The target is a heavy metal transporter from Microbacteriaceae, or possibly one domain of it. The site considered here spans a helix, neighboring β-strands and their loops, together with the amino terminus.

Target sequence: MTNTWAAPVTGLTCNGCVTTVTSQVTEIDGVTSVNVELVQGGTSTLTVYADREISDEEVQAALTAGGAFQLAR

The binder is an antibody Fv, numbered sequentially along each chain.

Starting design: VH: EVQLVESGGGLVQPGGSLRLSCAASGFTFSKYNMNWVRQAPGKGLEWVSYIRAKSDTTYYADSVKGRFTISRDNAKNSLYLQMNSLRAEDTAVYYCARMSAAYVTNTVSIKIDYWGQGTLVTVSS VL: DIVMTQSPLSLPVTPGEPASISCRSSQSLTHPNGITFLDWYLQKPGQSPQLLIYLASNRESGVPDRFSGSGSGTDFTLKISRVEAEDVGVYYCMQRLETLTFGQGTRLEIK

Structure prediction before any mutation:
């Protein structure tokens, strides 16, 4: 089963941030794919595909491990 | 070097049981999701089962649900498939297969990257 | 369940010539943000399968650049620009949007 989670994210100021965010979020157990639609200096879209439901708390914890990235909701 | 070595195949009568093993080496087994995939003689590939690295989530093809159980022992670097109520249509080579991350620009996705050599299960009366 | 259909099932080719293998899915494998959950595998005679292409168009490390994948939605193509003797085997497409499902395979043979 593919579960899709998506939310706006702030704090992504460069392409290196995309790499950091995708790397950290992929470490969440059950994640099968991660995509970032980057809006530099604004609100980007983070989409997570997984084999289970993914919570906002799990994603925010991964974002915090990578830097000053914040769910915008 | 990543290695996946399956064992435990053999000849069994319909209704019987077998337990397959897959010994993993050359990587940190406990960090990788794993699959069983089978191939009937002269036929194509069929996915059988999936287990997460933490062993907390399993999935099965409809054709094996209720009869097969995937499990793993991370301390022993081993993946298992318990096969019960075997049928002739379960005759196949069974492969152990590893999942790993692939990076594409702004996307990371999990793919099957390594396969074992396979072990033959023959279900025949 | 997602059904994967390959054509042709048998593909005899002359060495040095191009080859093209088609794969169709019963539902779209492409998410609205552009990710396509379609991989290609090669199983050479007597060997385990090996990954060639992932996410429709990305070559796995070590795969020669004569192999290319394309397509989105429900229609996908694997192309070999110049077939070599080492390319013989059975080619499978596989979807991983919902569980995993392989196509039935395309046997590529020389001549």
């Amino acid at each position: 089963m593919t579960n899709t989670w998506a939310a706006p994210v702030t704090g992504l100021t460069c392409n290196g941030c995309v790499t950091t965010v995708t790397s950290q979020v992929t470490e969440i157990d059950g994640v099968t794919s991660v995509n970032v639609e980057l809006v530099q200096g604004g609100t980007s879209t983070l989409t997570v595909y997984a084999d289970r439901e993914i919570s906002d708390e799990e994603v925010q914890a991964a974002l915090t491990a990578g830097g000053a990235f914040q769910l915008a909701r | 070097e990543v290695q996946l070595v399956e064992s435990g195949g053999g000849l069994v009568q319909p209704g019987g049981s077998l337990r397959l093993s897959c010994a993993a080496s050359g990587f940190t087994f406990s960090k990788y999701n794993m699959n069983w995939v089978r191939q009937a003689p002269g036929k194509g590939l069929e996915w059988v089962s999936y287990i997460r690295a933490k062993s907390d989530t399993t999935y099965y093809a409809d054709s094996v649900k209720g009869r097969f159980t995937i499990s793993r022992d991370n301390a022993k670097n081993s993946l298992y498939l318990q096969m019960n109520s075997l049928r002739a249509e379960d005759t196949a080579v069974y492969y152990c297969a590893r999942m790993s991350a692939a990076y594409v620009t702004n996307t990371v996705s999990i793919k099957i990257d390594y396969w074992g050599q396979g072990t033959l299960v023959t279900v025949s009366s | 369940d997602i059904v994967m259909t390959q054509s042709p099932l048998s593909l005899p080719v002359t060495p040095g010539e191009p080859a093209s293998i088609s794969c169709r899915s019963s539902q779209s494998l492409t998410h609205p943000n552009g990710i396509t959950f379609l991989d290609w595998y090669l199983q050479k005679p007597g060997q385990s399968p090996q990954l060639l292409i992932y996410l429709a168009s990305n070559r796995e490390s070590g795969v020669p650049d004569r192999f290319s994948g394309s397509g989105s939605g429900t229609d996908f193509t694997l192309k070999i620009s110049r077939v070599e003797a080492e390319d013989v085997g059975v080619y499978y497409c596989m979807q991983r949007l919902e569980t995993l499902t392989f196509g039935q395979g395309t046997r590529l043979e020389i001549k």

All structures and binding effects described here are computed, and none has been checked by experiment. Each trial is compared with the baseline, the best design up to that point. The starting design has no reliably modeled position on the target.

The first trial is heavy-chain R52K in CDR-H2, where the arginine has no assignable contacts. Predicted binding is reduced. The variant also lacks a reliable pose, so the structures offer no explanation.

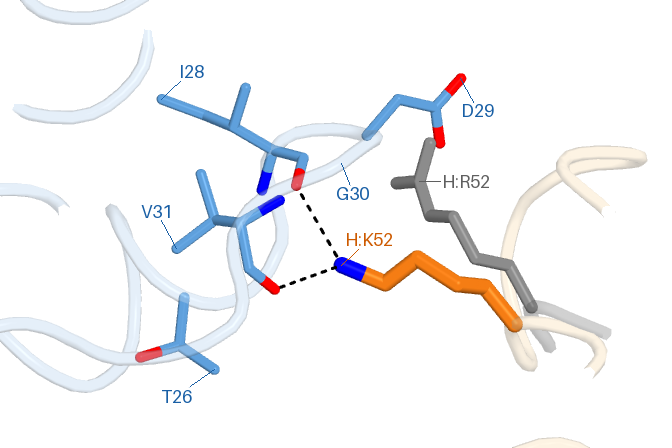
Heavy-chain R52K near target D29 and G30, with the old binder laid onto the new pose; the old side chain is gray, the new one orange and the target blue. Each close-up shows one of several predicted models, with close polar atoms joined by dashes; the text goes by what most predictions agree on, which may be fewer bonds.

Heavy-chain S109V replaces a CDR-H3 serine whose partners are likewise unknown. It is predicted to weaken binding, and the placement remains too uncertain to say why.

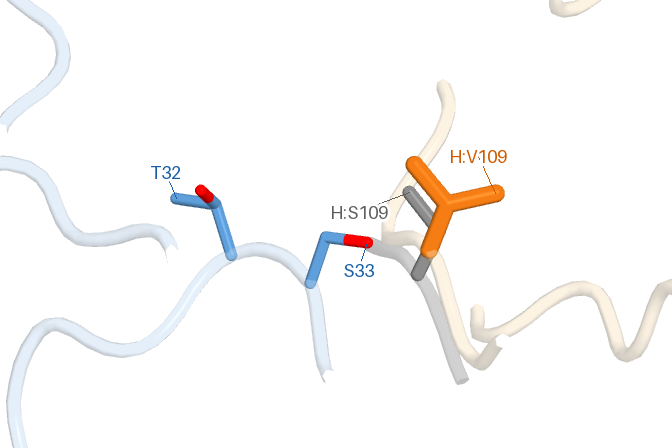
Heavy-chain S109V beside target T32 and S33.

Light-chain N33D puts a negative charge in CDR-L1, again at a residue without defined contacts. Predicted binding is greatly improved, and this becomes the baseline. The Fv now adopts a credible pose, with D33 against target N35 and hydrogen-bonded to target Y49. A carboxylate is a good acceptor for the tyrosine hydroxyl, which may help fix the orientation.

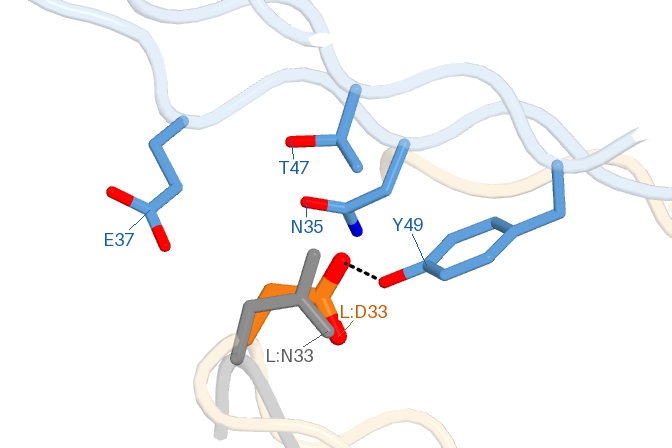
Light-chain N33D with target N35, E37, T47 and Y49.

Heavy-chain Y103L changes a CDR-H3 tyrosine that only grazes target S23. Predicted binding falls, although heavy-chain N106 gains a hydrogen bond to the target V36 backbone. Leucine brushes target T19 and T22, and probably offers little to this hydroxyl-rich helix surface.

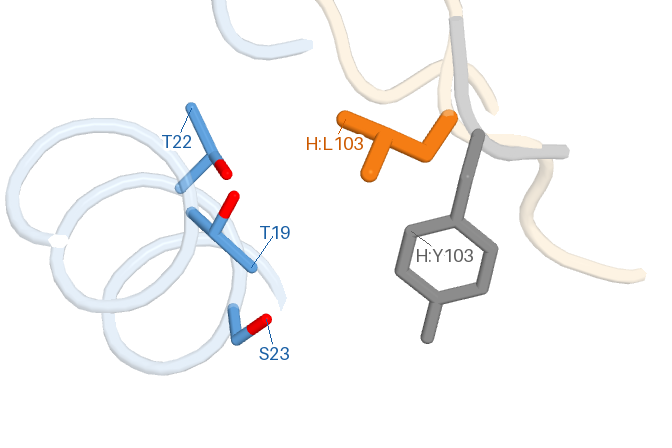
Heavy-chain Y103L with target T19, T22 and S23.

The next trial combines heavy-chain R52Y, N106S and S109G. R52 forms salt bridges with target D29 and D51, N106 contacts target V18 and bonds to N35 and V36, and S109 hydrogen-bonds to target S33. The combination is predicted to weaken binding sharply. No dependable pose remains. Losing the salt bridges is a plausible cause, but the three effects cannot be separated.

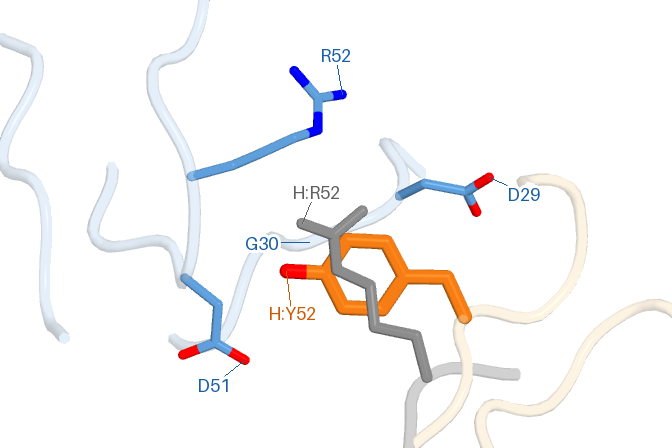
Heavy-chain R52Y with target D29, G30, D51 and R52.

Heavy-chain I110L alters a CDR-H3 residue that rests on target T32 and pairs with it backbone to backbone. Predicted binding is much improved, and the mutation is kept. Leucine makes the same contacts, while light-chain H31 gains a hydrogen bond to target Y49. Moving the side-chain branch may let the loop settle better, though the contacts hardly explain so large a gain.

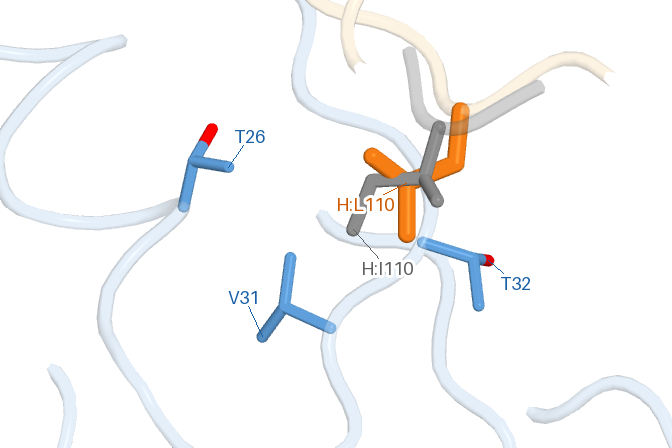
Heavy-chain I110L with target T26, V31 and T32.

Light-chain L97R changes a CDR-L3 residue whose backbone hydrogen-bonds to target T2. Predicted binding is essentially unchanged, so leucine stays. Arginine keeps the bond, as expected for a contact that does not use the side chain.

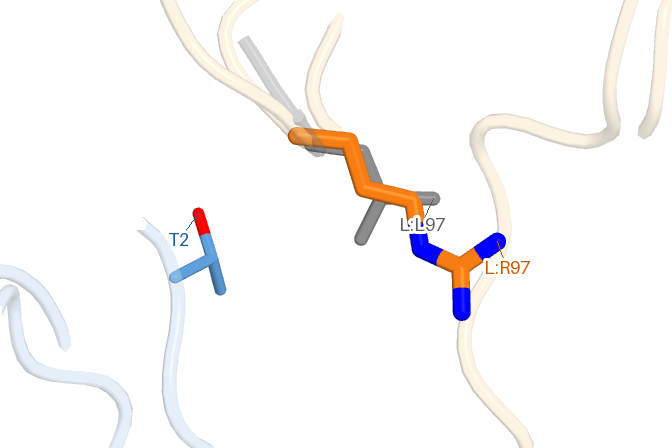
Light-chain L97R beside target T2.

Heavy-chain K54Q neutralizes a CDR-H2 lysine in marginal contact with target D29. This is predicted to weaken binding. Glutamine is just as peripheral, so the lysine may contribute longer-range attraction to the acidic loop.

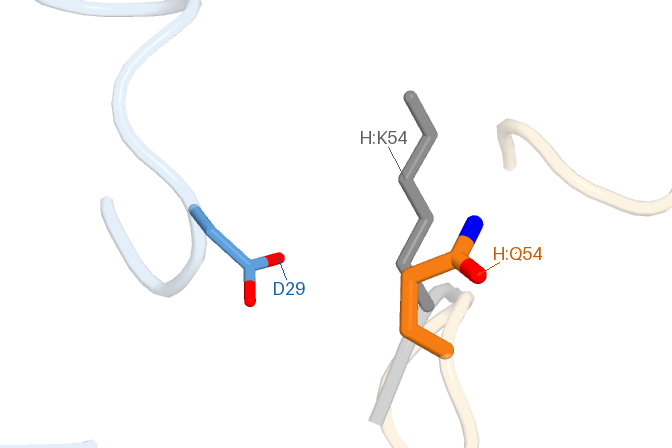
Heavy-chain K54Q near target D29.

Heavy-chain S55Y enlarges the adjacent serine, which also just reaches target D29. Predicted binding is reduced. The tyrosine does lie against D29, but covering a carboxylate with a ring may cost more in lost hydration than the contact returns.

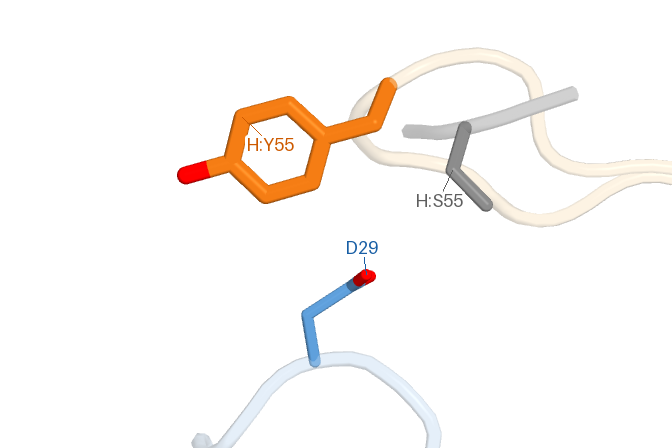
Heavy-chain S55Y near target D29.

Heavy-chain R52K is next paired with light-chain D33N and F37L. In the baseline, R52 bridges target D29 and D51, D33 contacts target N35, E37 and Y49, and F37 sits against target S33 and Y49. Predicted binding drops steeply, and the pose becomes unreliable. Undoing the earlier gain from D33 probably contributes, but the share of each mutation is unknown.

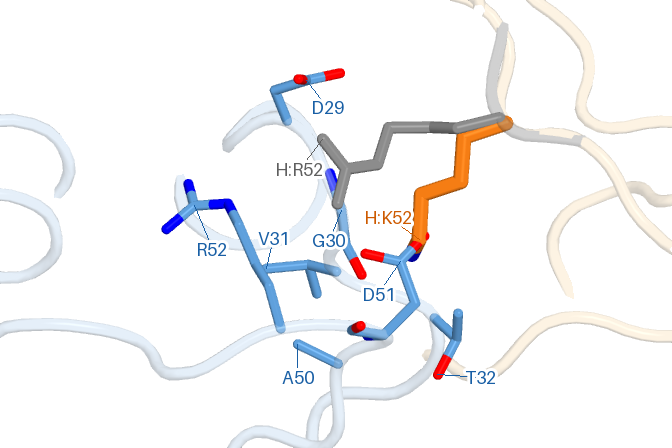
Heavy-chain R52K with target D29, G30, D51 and R52, the variant laid onto the earlier design's pose.

Heavy-chain Y59L replaces a CDR-H2 tyrosine that contacts target M1 and hydrogen-bonds to the target D51 backbone. Predicted binding stays about level, and tyrosine is retained. Leucine loses the bond and only skims M1, suggesting that these contacts are dispensable.

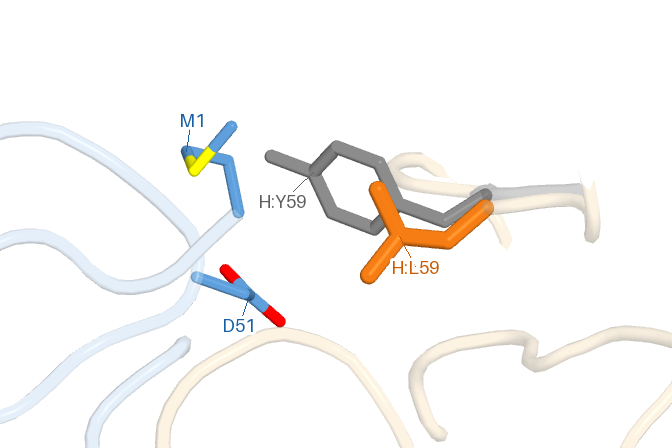
Heavy-chain Y59L with target M1 and D51.

Heavy-chain Y103R revisits a tyrosine that now has no persistent target contact. It is predicted to strengthen binding and enters the baseline. Arginine lies along target T19 and hydrogen-bonds to its backbone and to T22 and S23. A long side chain with several donors seems to suit this polar helix better than tyrosine or leucine. Heavy-chain V108 loses contact with target T22, and N106 gains the V36 bond also seen with Y103L, so that bond alone is unlikely to explain the gain.

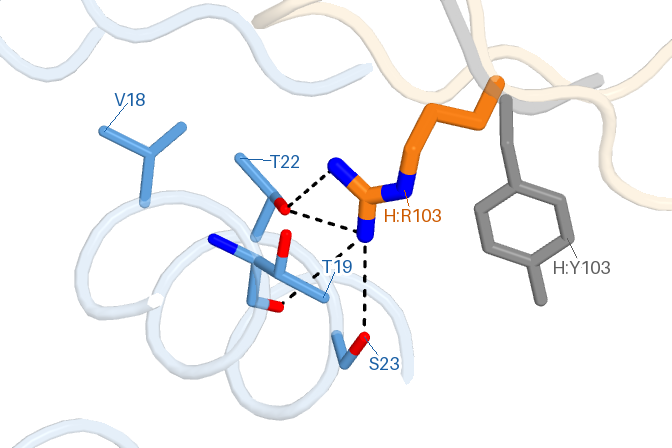
Heavy-chain Y103R with target V18, T19, T22 and S23.

Heavy-chain V108L comes with light-chain I35T and R96M. V108 touches target T26 and pairs with the V34 backbone, I35 lies on target N35 and Y49, and R96 grazes target S33. Predicted binding is greatly reduced. L108 adds contact with target T22, but T35 only brushes S33 and M96 has no lasting partner. Heavy-chain L110 also loses its backbone bond to target T32, and light-chain F37 leaves Y49. These losses probably outweigh new CDR-H2 hydrogen bonds, though no single mutation can be blamed.

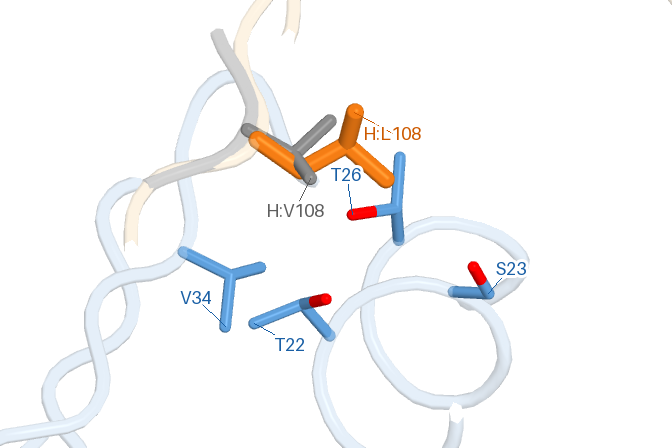
Heavy-chain V108L with target T22, S23, T26 and V34.

Heavy-chain A101K lengthens a CDR-H3 alanine that makes no stable contact. The mutation is predicted to weaken binding. Lysine reaches target T26 and forms a salt bridge with E27, so the visible contacts do not account for the result.

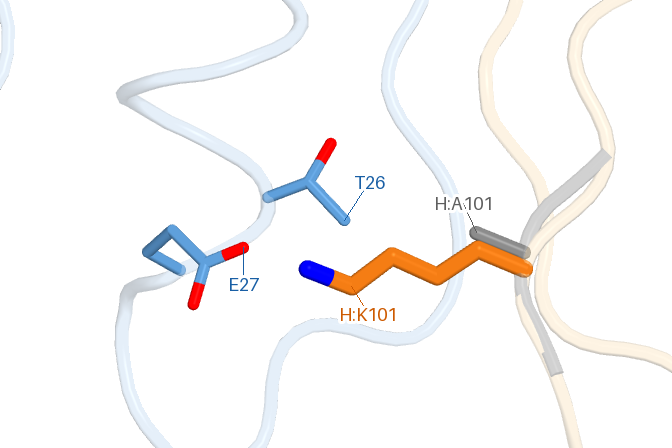
Heavy-chain A101K with target T26 and E27.

Light-chain I35L changes the CDR-L1 isoleucine lying on target N35 and Y49. Predicted binding is about the same, and isoleucine remains. Leucine keeps only the Y49 contact, while nearby and CDR-H2 hydrogen bonds rearrange. Either hydrophobic side chain appears adequate.

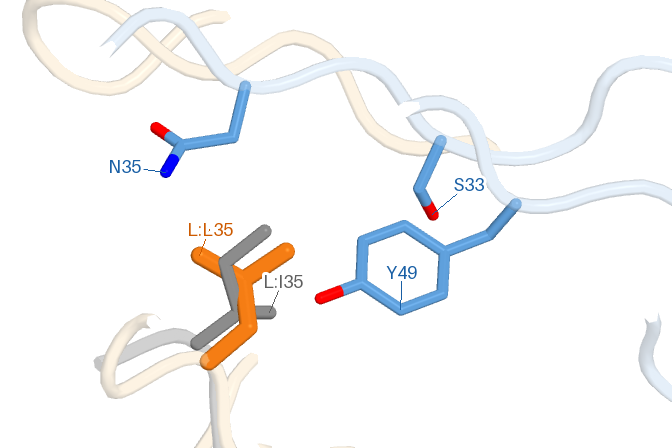
Light-chain I35L with target S33, N35 and Y49.

Heavy-chain R52K is now tried alone, with the arginine bridging target D29 and D51 and touching target G30 and R52. Predicted binding is severely reduced, and the Fv loses its defined position. Lysine keeps the charge, so arginine's reach and broad guanidinium group are probably needed to engage both aspartates.

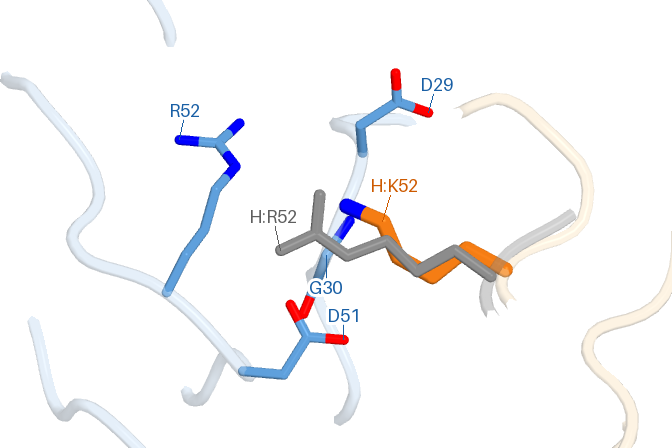
Heavy-chain R52K with target D29, G30, D51 and R52.

Heavy-chain V108G and S109V are combined with light-chain H31G. V108 contacts target T26 and the V34 backbone, S109 bonds to target S33, and H31 both touches and bonds to target Y49. Together they are predicted to weaken binding greatly. G108 bonds to target T32 and S33 instead, V109 meets Y49, and G31 has no steady partner. Heavy-chain R103 loses its bonds to target T19 and T22. CDR-H3 appears to slip along the strand, although the cause is not isolated.

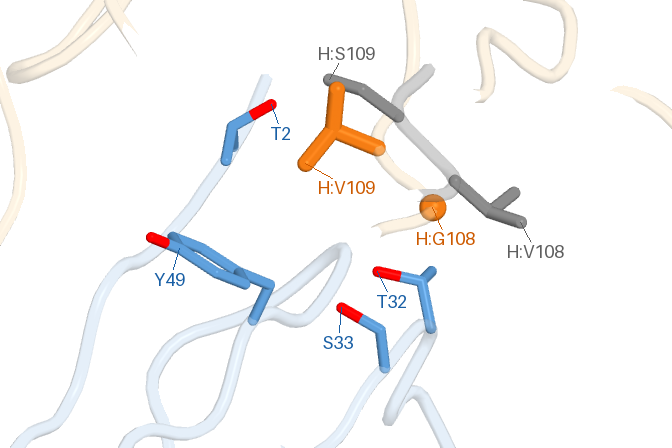
Heavy-chain V108G and S109V with target T32, S33 and Y49, the old binder laid onto the new pose.

Heavy-chain A101K returns alongside light-chain H31M and L97V. A101 has no regular partner, H31 contacts and bonds to target Y49, and L97 makes its backbone bond to target T2. Predicted binding is improved, and all three are kept. K101 again contacts target T26 and E27, M31 lies against Y49 without the hydrogen bond, and V97 preserves the T2 bond. Light-chain D33 gains hydrogen bonds to target N35. Since A101K alone reduced predicted binding, the gain probably depends on one or both light-chain mutations, perhaps through a better fit of CDR-L1.

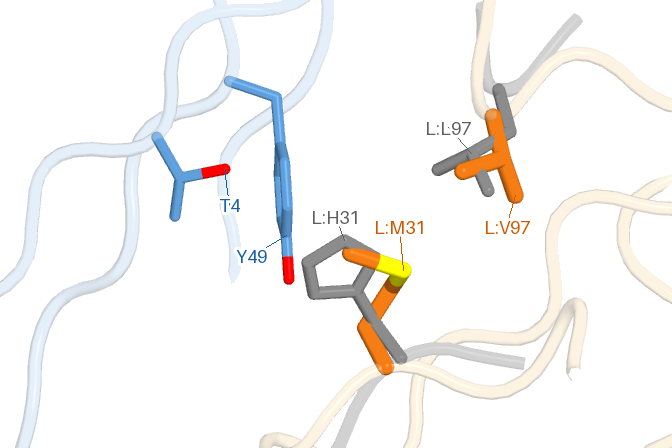
Light-chain H31M and L97V with target T4 and Y49.

This is the best design overall, with a confidently modeled interface and much stronger predicted binding than the start. It carries heavy-chain A101K, Y103R and I110L and light-chain H31M, N33D and L97V.

Final design: VH: EVQLVESGGGLVQPGGSLRLSCAASGFTFSKYNMNWVRQAPGKGLEWVSYIRAKSDTTYYADSVKGRFTISRDNAKNSLYLQMNSLRAEDTAVYYCARMSKARVTNTVSLKIDYWGQGTLVTVSS VL: DIVMTQSPLSLPVTPGEPASISCRSSQSLTMPDGITFLDWYLQKPGQSPQLLIYLASNRESGVPDRFSGSGSGTDFTLKISRVEAEDVGVYYCMQRVETLTFGQGTRLEIK

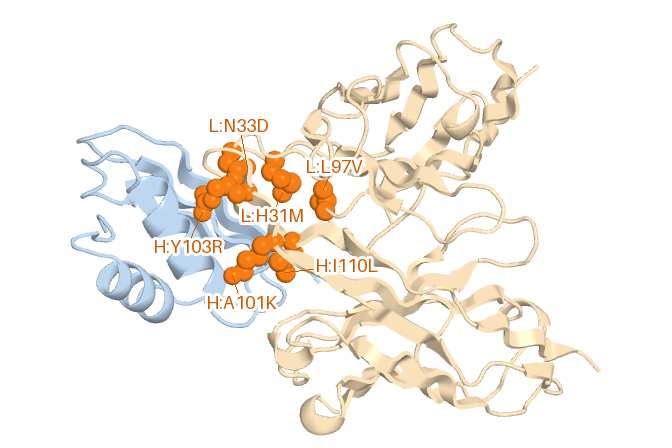
The final complex, with the target pale blue, the binder pale orange and the side chains that differ from the start as orange spheres.

The predictions favor a binder that pairs CDR-H3 with the target strand from T32 to V36, through the backbones of heavy-chain N106, V108 and L110. Leucine is preferred to isoleucine at heavy-chain 110, and serine at 109 supplies a bond to target S33. Around this strand, they favor arginine at heavy-chain 52 for target D29 and D51, arginine at heavy-chain 103 for target T19, T22 and S23, and aspartate at light-chain 33 for target N35 and Y49. Light-chain M31 and F37 provide hydrophobic contact with Y49. Light-chain 35 and 97 and heavy-chain 59 tolerate the single substitutions tried.

The predictions argue against lysine at heavy-chain 52, leucine at 103, loss of the charge at 54 and a bulky ring at 55. Combined changes involving heavy-chain 106, 108 or 109 also fare poorly. An added salt bridge is not sufficient grounds for a mutation: heavy-chain K101 reaches target E27 in both settings tried, but is favored only together with the light-chain changes.